User: How does a nanobody hold a surface where greasy side chains and an exposed strand lie among charges of both signs? The target is a prophage protein from Gammaproteobacteria.

Target sequence: MIVPVDVNRDEHGYWTHPALTRSGCETPAELCYWLRTHGLECFVMTMRDEATEAFAAGFTDEAPDARGWLLEPPDNDGWFLGSVHDTSDGPVCYWFRNTTKA

Starting nanobody: QVQLVESGGGLVQVGGSLRLSCVVSGSIADVGALGWYRQAPGKRREMVADIFASGRTKYAGSVKGRFTISRDNAKKTSYLQMNNVKPEDTGVYYCRLNILRFYWGQGTQVTVSS

In silico complex, binder last:
Amino acid sequence: MIVPVDVNRDEHGYWTHPALTRSGCETPAELCYWLRTHGLECFVMTMRDEATEAFAAGFTDEAPDARGWLLEPPDNDGWFLGSVHDTSDGPVCYWFRNTTKA
Amino acid sequence: QVQLVESGGGLVQVGGSLRLSCVVSGSIADVGALGWYRQAPGKRREMVADIFASGRTKYAGSVKGRFTISRDNAKKTSYLQMNNVKPEDTGVYYCRLNILRFYWGQGTQVTVSS
């Protein structure tokens, strides 16, 4: 069972849940399968959308990272952080939540 | 790979109702959130509603009580039921699949006339 753990963002603001690291997932299909088999749903947020001013300041510095991004889940109902990582379109984070059976 | 196709947009009178549909192709939709976003001319795109894979929902304050989001996983479809529409609901409505990244539809126009 995947559970929330203490988040320790590195000097650039990035972090990955140990269970996700151990999964070895490399493709979207693998990650979706991993989420499904662990009873997890996922919600993605981008720094561009959620911390627009901090994101824009990073481009000005020409070394954008996630340090200025204060992470807030989509709501206060059972979300825990899965990762904060860089992409070609800037930093993104994954929020995980255990699904209940429908 | 993943495609989203919106339908159901059009002209609706103030106080009226309209139902938008979004059909999602691809096998990954069942663990992601399906949402509806809207953009009026000259404004930023804003969240209208999300329905999570668990079936739980979230609404923008401006539409709470008037709009209802739902999903049919067998048909890979999300719906936005818009009731008691107001002029400020006018805009292009986009379907979004939120899993690993954002996947967007092309948008469907909703115009509320007085």
């Amino acid at each position: 069972m995947i559970v929330p753990v203490d988040v320790n963002r590195d000097e650039h603001g990035y972090w990955t849940h140990p269970a996700l690291t151990r999964s070895g997932c490399e493709t979207p299909a693998e990650l979706c399968y991993w989420l499904r088999t662990h009873g997890l749903e996922c919600f993605v947020m981008t720094m561009r959308d959620e911390a627009t001013e901090a994101f824009a300041a990073g481009f000005t510095d020409e070394a954008p990272d996630a340090r200025g991004w204060l992470l807030e889940p989509p709501d206060n109902d059972g979300w825990f952080l899965g990762s904060v990582h860089d992409t070609s379109d800037g930093p993104v984070c994954y929020w995980f939540r255990n699904t209940t059976k429908a | 790979q993943v495609q989203l196709v919106e339908s159901g947009g059009g002209l609706v009178q103030v106080g009226g109702s309209l139902r938008l549909s979004c059909v999602v192709s691809g096998s990954i939709a069942d663990v992601g959130a399906l949402g509806w976003y809207r953009q009026a001319p000259g404004k930023r795109r804003e969240m209208v509603a999300d329905i999570f894979a668990s079936g739980r929902t979230k609404y923008a304050g401006s539409v709470k009580g008037r709009f209802t989001i739902s999903r049919d996983n067998a048909k890979k479809t999300s719906y936005l039921q818009m009731n008691n529409v107001k002029p400020e609901d006018t805009g292009v409505y986009y379907c979004r699949l939120n899993i690993l990244r954002f996947y967007w539809g092309q948008g469907t126009q909703v115009t509320v006339s007085s």

Reply: It has to cover nonpolar patches, satisfy backbone groups and place its charges compatibly, all at once. Here CDR1 meets the target's helix around C32 and R36, CDR2 faces E41, F43, D77 and R97, and CDR3 reaches from P28 to T46. Numbering is sequential along each chain, not an antibody scheme.

All structures and outcomes here are computed by a prediction model, not measured in an assay. Each step substitutes binder residues in the parent, the best design so far.

User: Does I28→F/F52→D strengthen predicted binding?

Reply: No, predicted binding gets much weaker, and the model cannot place the variant reliably. In the parent, I28 in CDR1 touches target C32, while F52 in CDR2 nestles against target F43, P74 and W79. Putting a carboxylate among those rings is plausibly costly, though the bulkier residue at 28 may contribute.

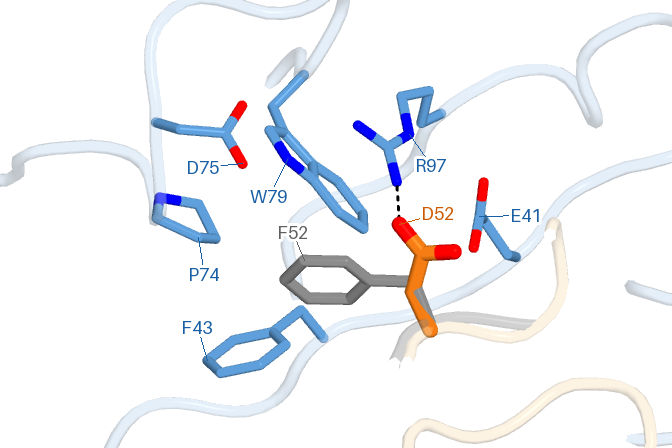
F52→D near target F43, P74 and W79, with the old side chain gray, the new one orange and target residues blue. Throughout, dashed lines are the polar contacts of just the one model drawn; the text goes by what most predictions agree on, which may be fewer bonds.

User: Would G32→R/S54→D be expected to tighten the grip?

Reply: No, it greatly weakens the modelled grip, leaving no dependable pose. Binder G32 only grazes target C42, and S54 hydrogen-bonds to target E41 and R97. Arginine may not fit where glycine sits, and aspartate may repel E41. The parent stays.

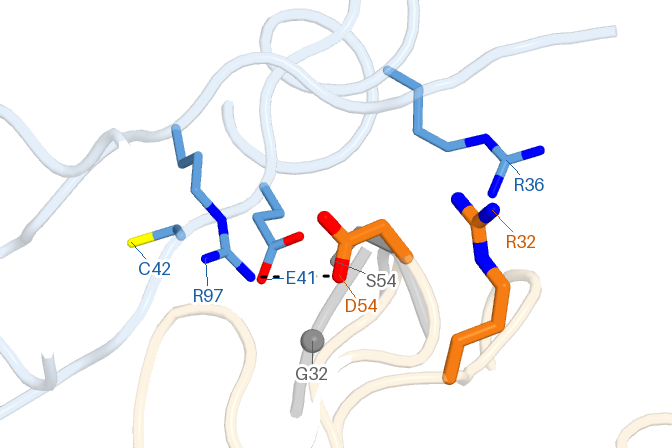
G32→R/S54→D with target R36, E41, C42 and R97.

User: Briefly: D30→R/N98→D and predicted binding?

Reply: It impairs it severely, and the binding geometry becomes uncertain. Binder D30 forms a salt bridge with target R36, which arginine would turn into repulsion. Binder N98, in CDR3, rests against target F43 and V44 and hydrogen-bonds to the V44 backbone. Aspartate lacks the amide's donor group, so either substitution could be responsible.

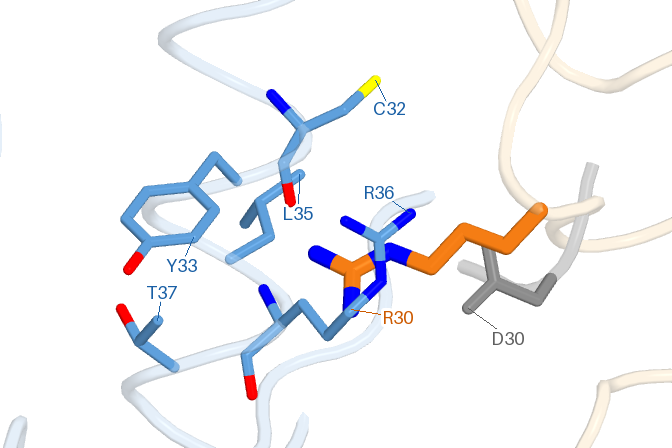
D30→R laid onto the parent's pose, near target L35 and R36.

User: Is V31→I/N98→E predicted to be favourable or unfavourable?

Reply: Strongly unfavourable in the model, which settles on no arrangement. Binder V31 touches target C32 and R36 and pairs backbone to backbone with C42. Isoleucine adds bulk there, while glutamate at 98 brings charge beside target F43 and V44. This step cannot separate their effects.

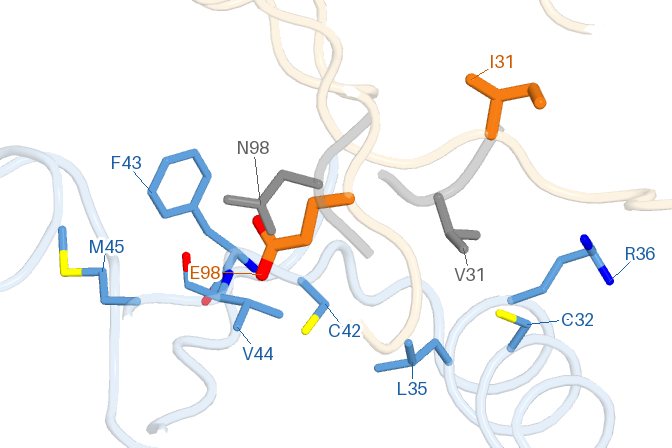
V31→I/N98→E laid onto the parent's pose, with target C32, R36, F43 and V44.

User: Is the K58→Y/R101→Y variant a stronger binder in the model?

Reply: No, it is predicted to be far weaker, with no trustworthy placement. Binder K58 hydrogen-bonds to the backbone of target P74, and R101 merely brushes target V44. Two flexible cations become rings, but such modest contacts do not explain so large a loss.

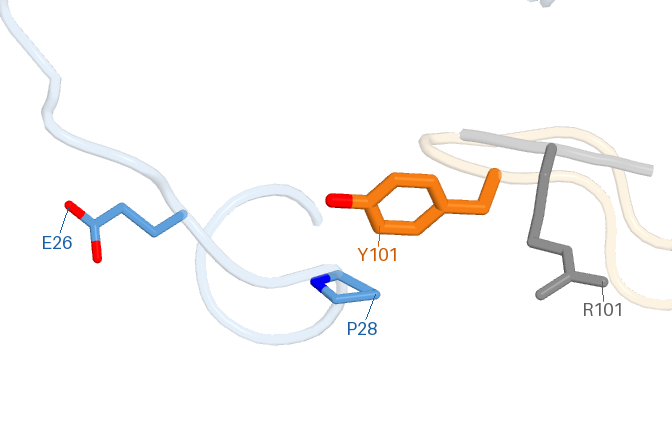
R101→Y near target E26 and P28.

User: Is F52→Y/R56→D worth synthesizing if my goal is tighter binding?

Reply: Yes, likely worth it: predicted binding improves, and this becomes the parent. Y52 keeps the ring against target F43 and W79, and touches N76 in place of P74. Binder R56 has salt bridges to target E41 and D77 but sits close to the positive R97; D56 gives up those bridges and pairs with R97 instead. Turning that repulsion into attraction may help, although neither substitution is tested alone.

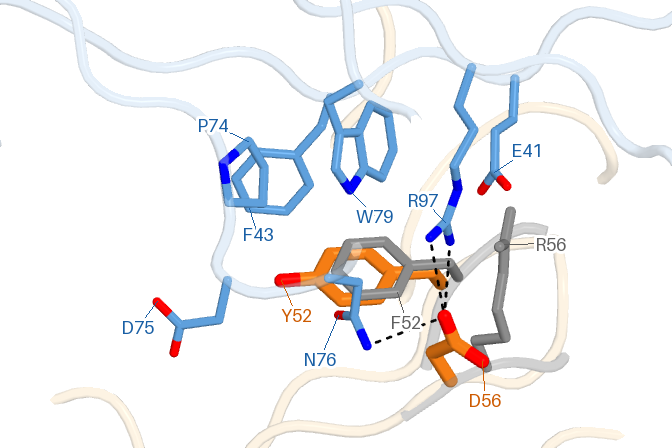
F52→Y/R56→D with target F43, N76, W79 and R97.

User: Does D56→T/I99→T strengthen binding in the prediction?

Reply: No, computed binding gets much weaker and the pose is unresolved. Threonine at 56 cannot keep the salt bridge to target R97. At 99 in CDR3, it offers less nonpolar surface to target C32 and C42 than isoleucine does. Both losses could matter.

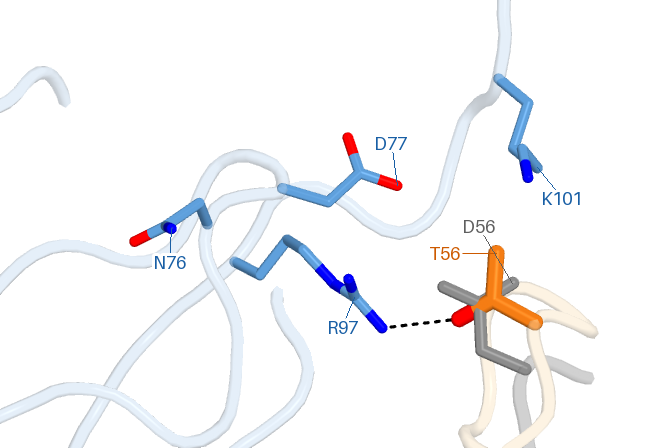
D56→T near target D77, R97 and K101.

User: Would A53→P/D56→Y improve the modelled grip?

Reply: No, the predicted grip weakens sharply, with no credible docking. Binder A53 lies against target E41 and hydrogen-bonds to it through its backbone, and proline has no backbone NH to donate. Tyrosine also removes the charge that pairs with target R97.

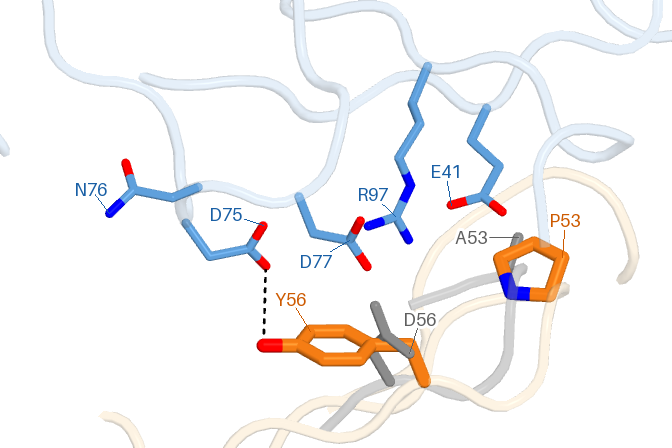
A53→P/D56→Y with target E41, D77 and R97.

User: Briefly: V31→I alone and predicted binding?

Reply: No appreciable effect is predicted, so the parent keeps valine. I31 retains the contacts with target C32, R36 and C42 and reaches L35 too, while binder I99 loses touch with C32. The gain and loss may cancel. This tolerance points to N98→E as the likelier problem in their earlier pairing, though the parent then was different.

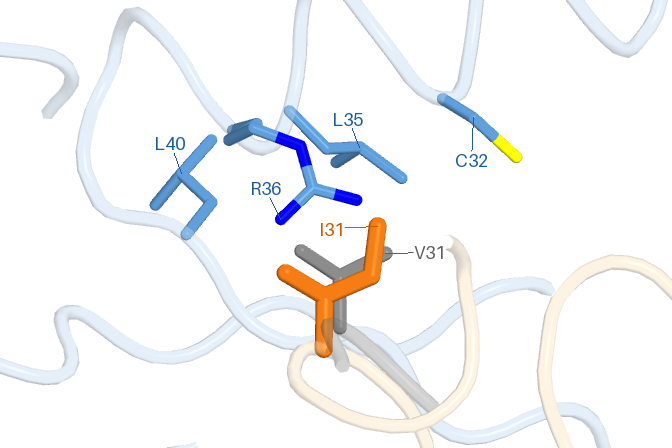
V31→I beside target C32, L35 and R36.

User: Is G32→S/D50→G favourable or unfavourable for computed binding?

Reply: Very unfavourable by prediction, and no pose is convincing. Binder G32 and D50 only skim target C42 and F43, respectively, so direct contacts explain little. Adding a side chain at one position and removing one at the other might disturb the nanobody's own loop shapes.

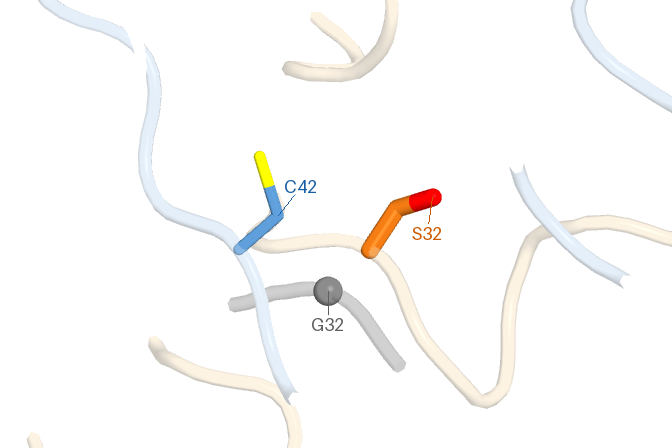
G32→S beside target C42.

User: Is the F102→N variant predicted to bind more strongly?

Reply: No, it is a weaker binder in the model. F102 in CDR3 covers target V44 and T46, whereas asparagine makes only glancing contact with V44 and D49. Binder L100 also loses its contact with target C32. The ring seems to provide coverage that a small polar group cannot, and may steady the loop.

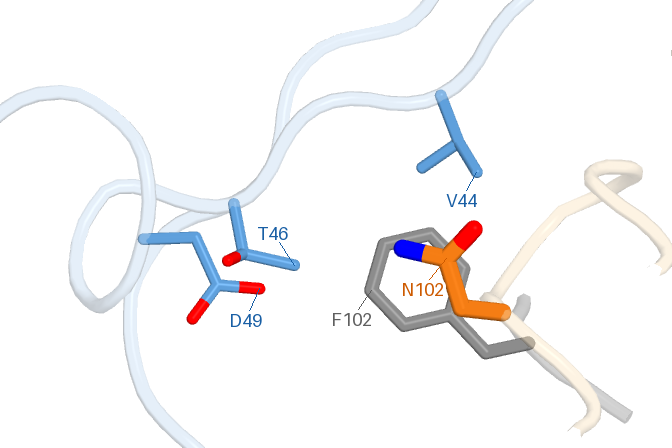
F102→N with target V44, T46 and D49.

User: Is V31→H/A53→R worth making for tighter binding?

Reply: No, it is expected to bind far worse, and its position on the target is unclear. Histidine puts a polar ring where valine fits against target C32 and R36. Arginine at 53 could in principle pair with target E41, but it is much larger than the alanine lying there. Crowding at either position is possible.

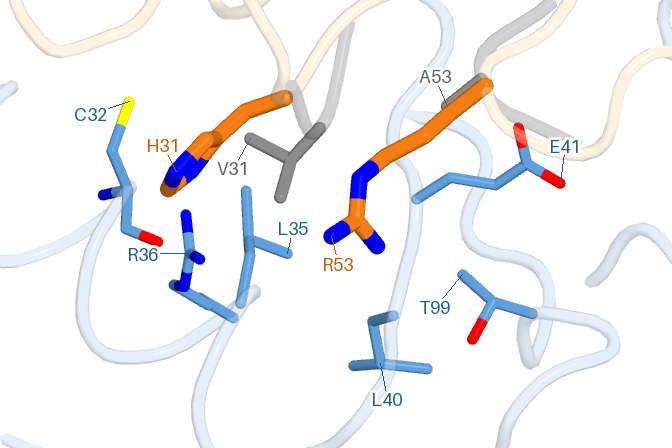
V31→H/A53→R with target C32, R36 and E41.

User: Does S54→R strengthen modelled binding?

Reply: Yes, it strengthens predicted binding greatly, and the variant is the new parent. Position 54 keeps its backbone hydrogen bond to target E41 but loses serine's side-chain bonds to E41 and R97. Arginine stretches along target R97 and K101 and hydrogen-bonds to the backbone of target N98. That added reach apparently outweighs having a like charge near R97.

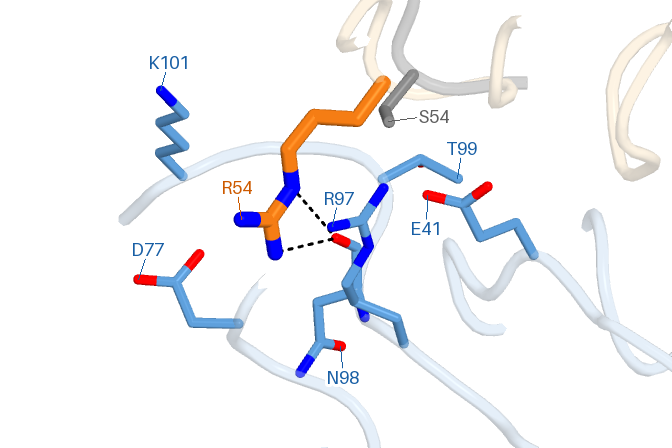
S54→R with target E41, R97, N98 and K101.

User: Would A29→V/I99→L firm up the predicted grip?

Reply: Yes, it strengthens the computed grip, and both substitutions carry forward. Binder position 29 has no lasting target contact before or after, and L99 keeps target C32 but lets go of C42. In CDR1, I28 gains contact with target R36 while S27 loses its backbone hydrogen bond to it. The loops may settle differently, but the contacts do not clearly explain the gain or assign it to either substitution.

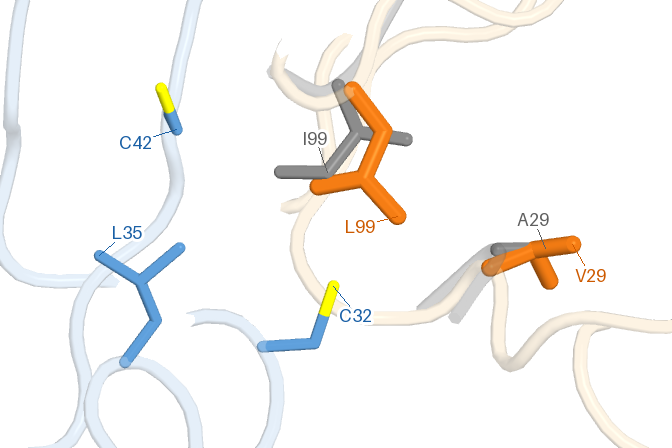
A29→V/I99→L with target C32, L35 and C42.

User: Briefly: D30→R/L100→N and modelled binding?

Reply: It impairs predicted binding badly, leaving no reliable complex. Binder L100 fills a nonpolar patch formed by target P28, L31, C32 and Y94, a poor setting for an amide. Arginine at 30 again breaks the salt bridge with target R36. Both are plausible causes.

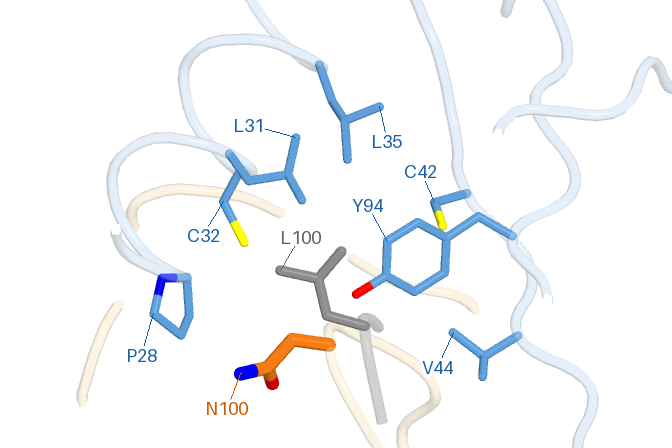
L100→N laid onto the parent's pose, among target P28, L31, C32 and Y94.

User: Is D56→Y alone favourable or unfavourable in the prediction?

Reply: Heavily unfavourable for computed binding, and the model finds no firm pose. In this parent, D56 bridges to target R97 despite lying near the acidic D75 and D77. Tyrosine would relieve that repulsion, so the lost bridge or the ring's bulk presumably matters more. This substitution may also suffice to explain the earlier loss with A53→P, leaving proline's effect unknown.

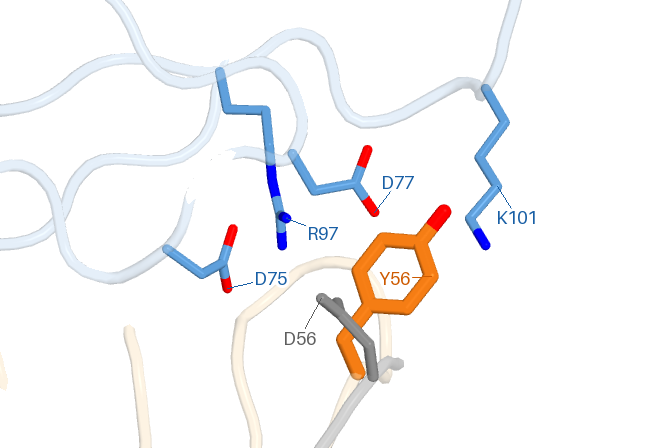
D56→Y laid onto the parent's pose, near target D75, D77 and R97.

User: Is the R54→S variant a stronger binder by prediction?

Reply: No, it is modelled as weaker, so arginine stays. R54 in this parent forms a salt bridge with target D77 and lies along R97, T99 and K101. Serine restores the side-chain hydrogen bonds to target E41 and R97 but gives up that reach. Binder D56 is no longer close to target D75, yet this relief apparently does not compensate.

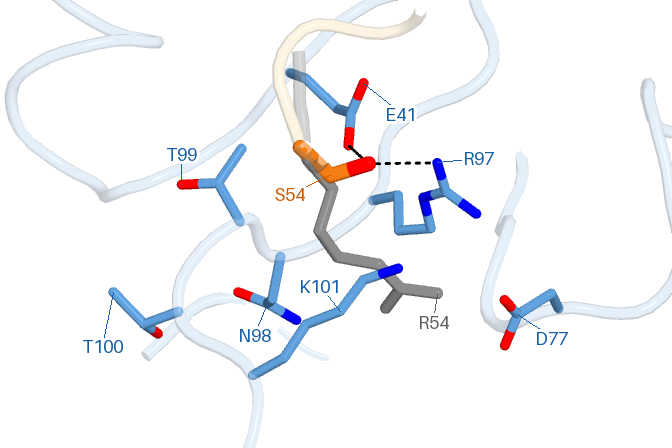
R54→S with target E41, D77, R97, T99 and K101.

User: Which design is best overall, and what does this target want?

Reply: The best carries A29→V/F52→Y/S54→R/R56→D/I99→L. It is predicted to bind far better than the start, with a confidently modelled interface.

Final nanobody: QVQLVESGGGLVQVGGSLRLSCVVSGSIVDVGALGWYRQAPGKRREMVADIYARGDTKYAGSVKGRFTISRDNAKKTSYLQMNNVKPEDTGVYYCRLNLLRFYWGQGTQVTVSS

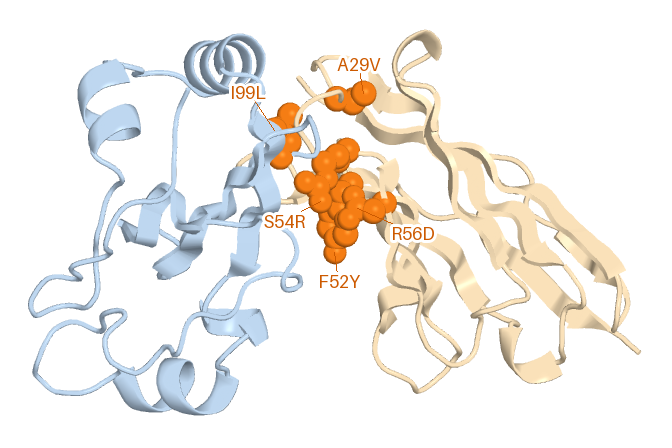
The final complex, with the target pale blue, the binder pale orange and the side chains that differ from the start as orange spheres.

The predictions favor arginine at binder 54, reaching target D77 and the stretch from R97 to K101, and aspartate at 56 paired with R97. They also favor phenylalanine at 102 over target V44 and T46. Single substitutions support all three, and valine or isoleucine serves about equally at 31.

The evidence elsewhere comes from paired substitutions and is less certain. It favors an aromatic ring at binder 52 against target F43 and W79, aliphatic side chains at 28, 99 and 100 around target C32, and aspartate at 30 facing R36. It also supports keeping binder G32, A53 and N98, along with the hydrogen bonds to target E41, C42 and V44.

The predictions argue against small polar residues on the nonpolar patches, acids at 52 or 98, a positive charge at 30, tyrosine at 56 and shortening 54 to serine. Even lightly touching positions such as 32, 50 and 101 call for caution, since every variant altering them is predicted to bind far worse.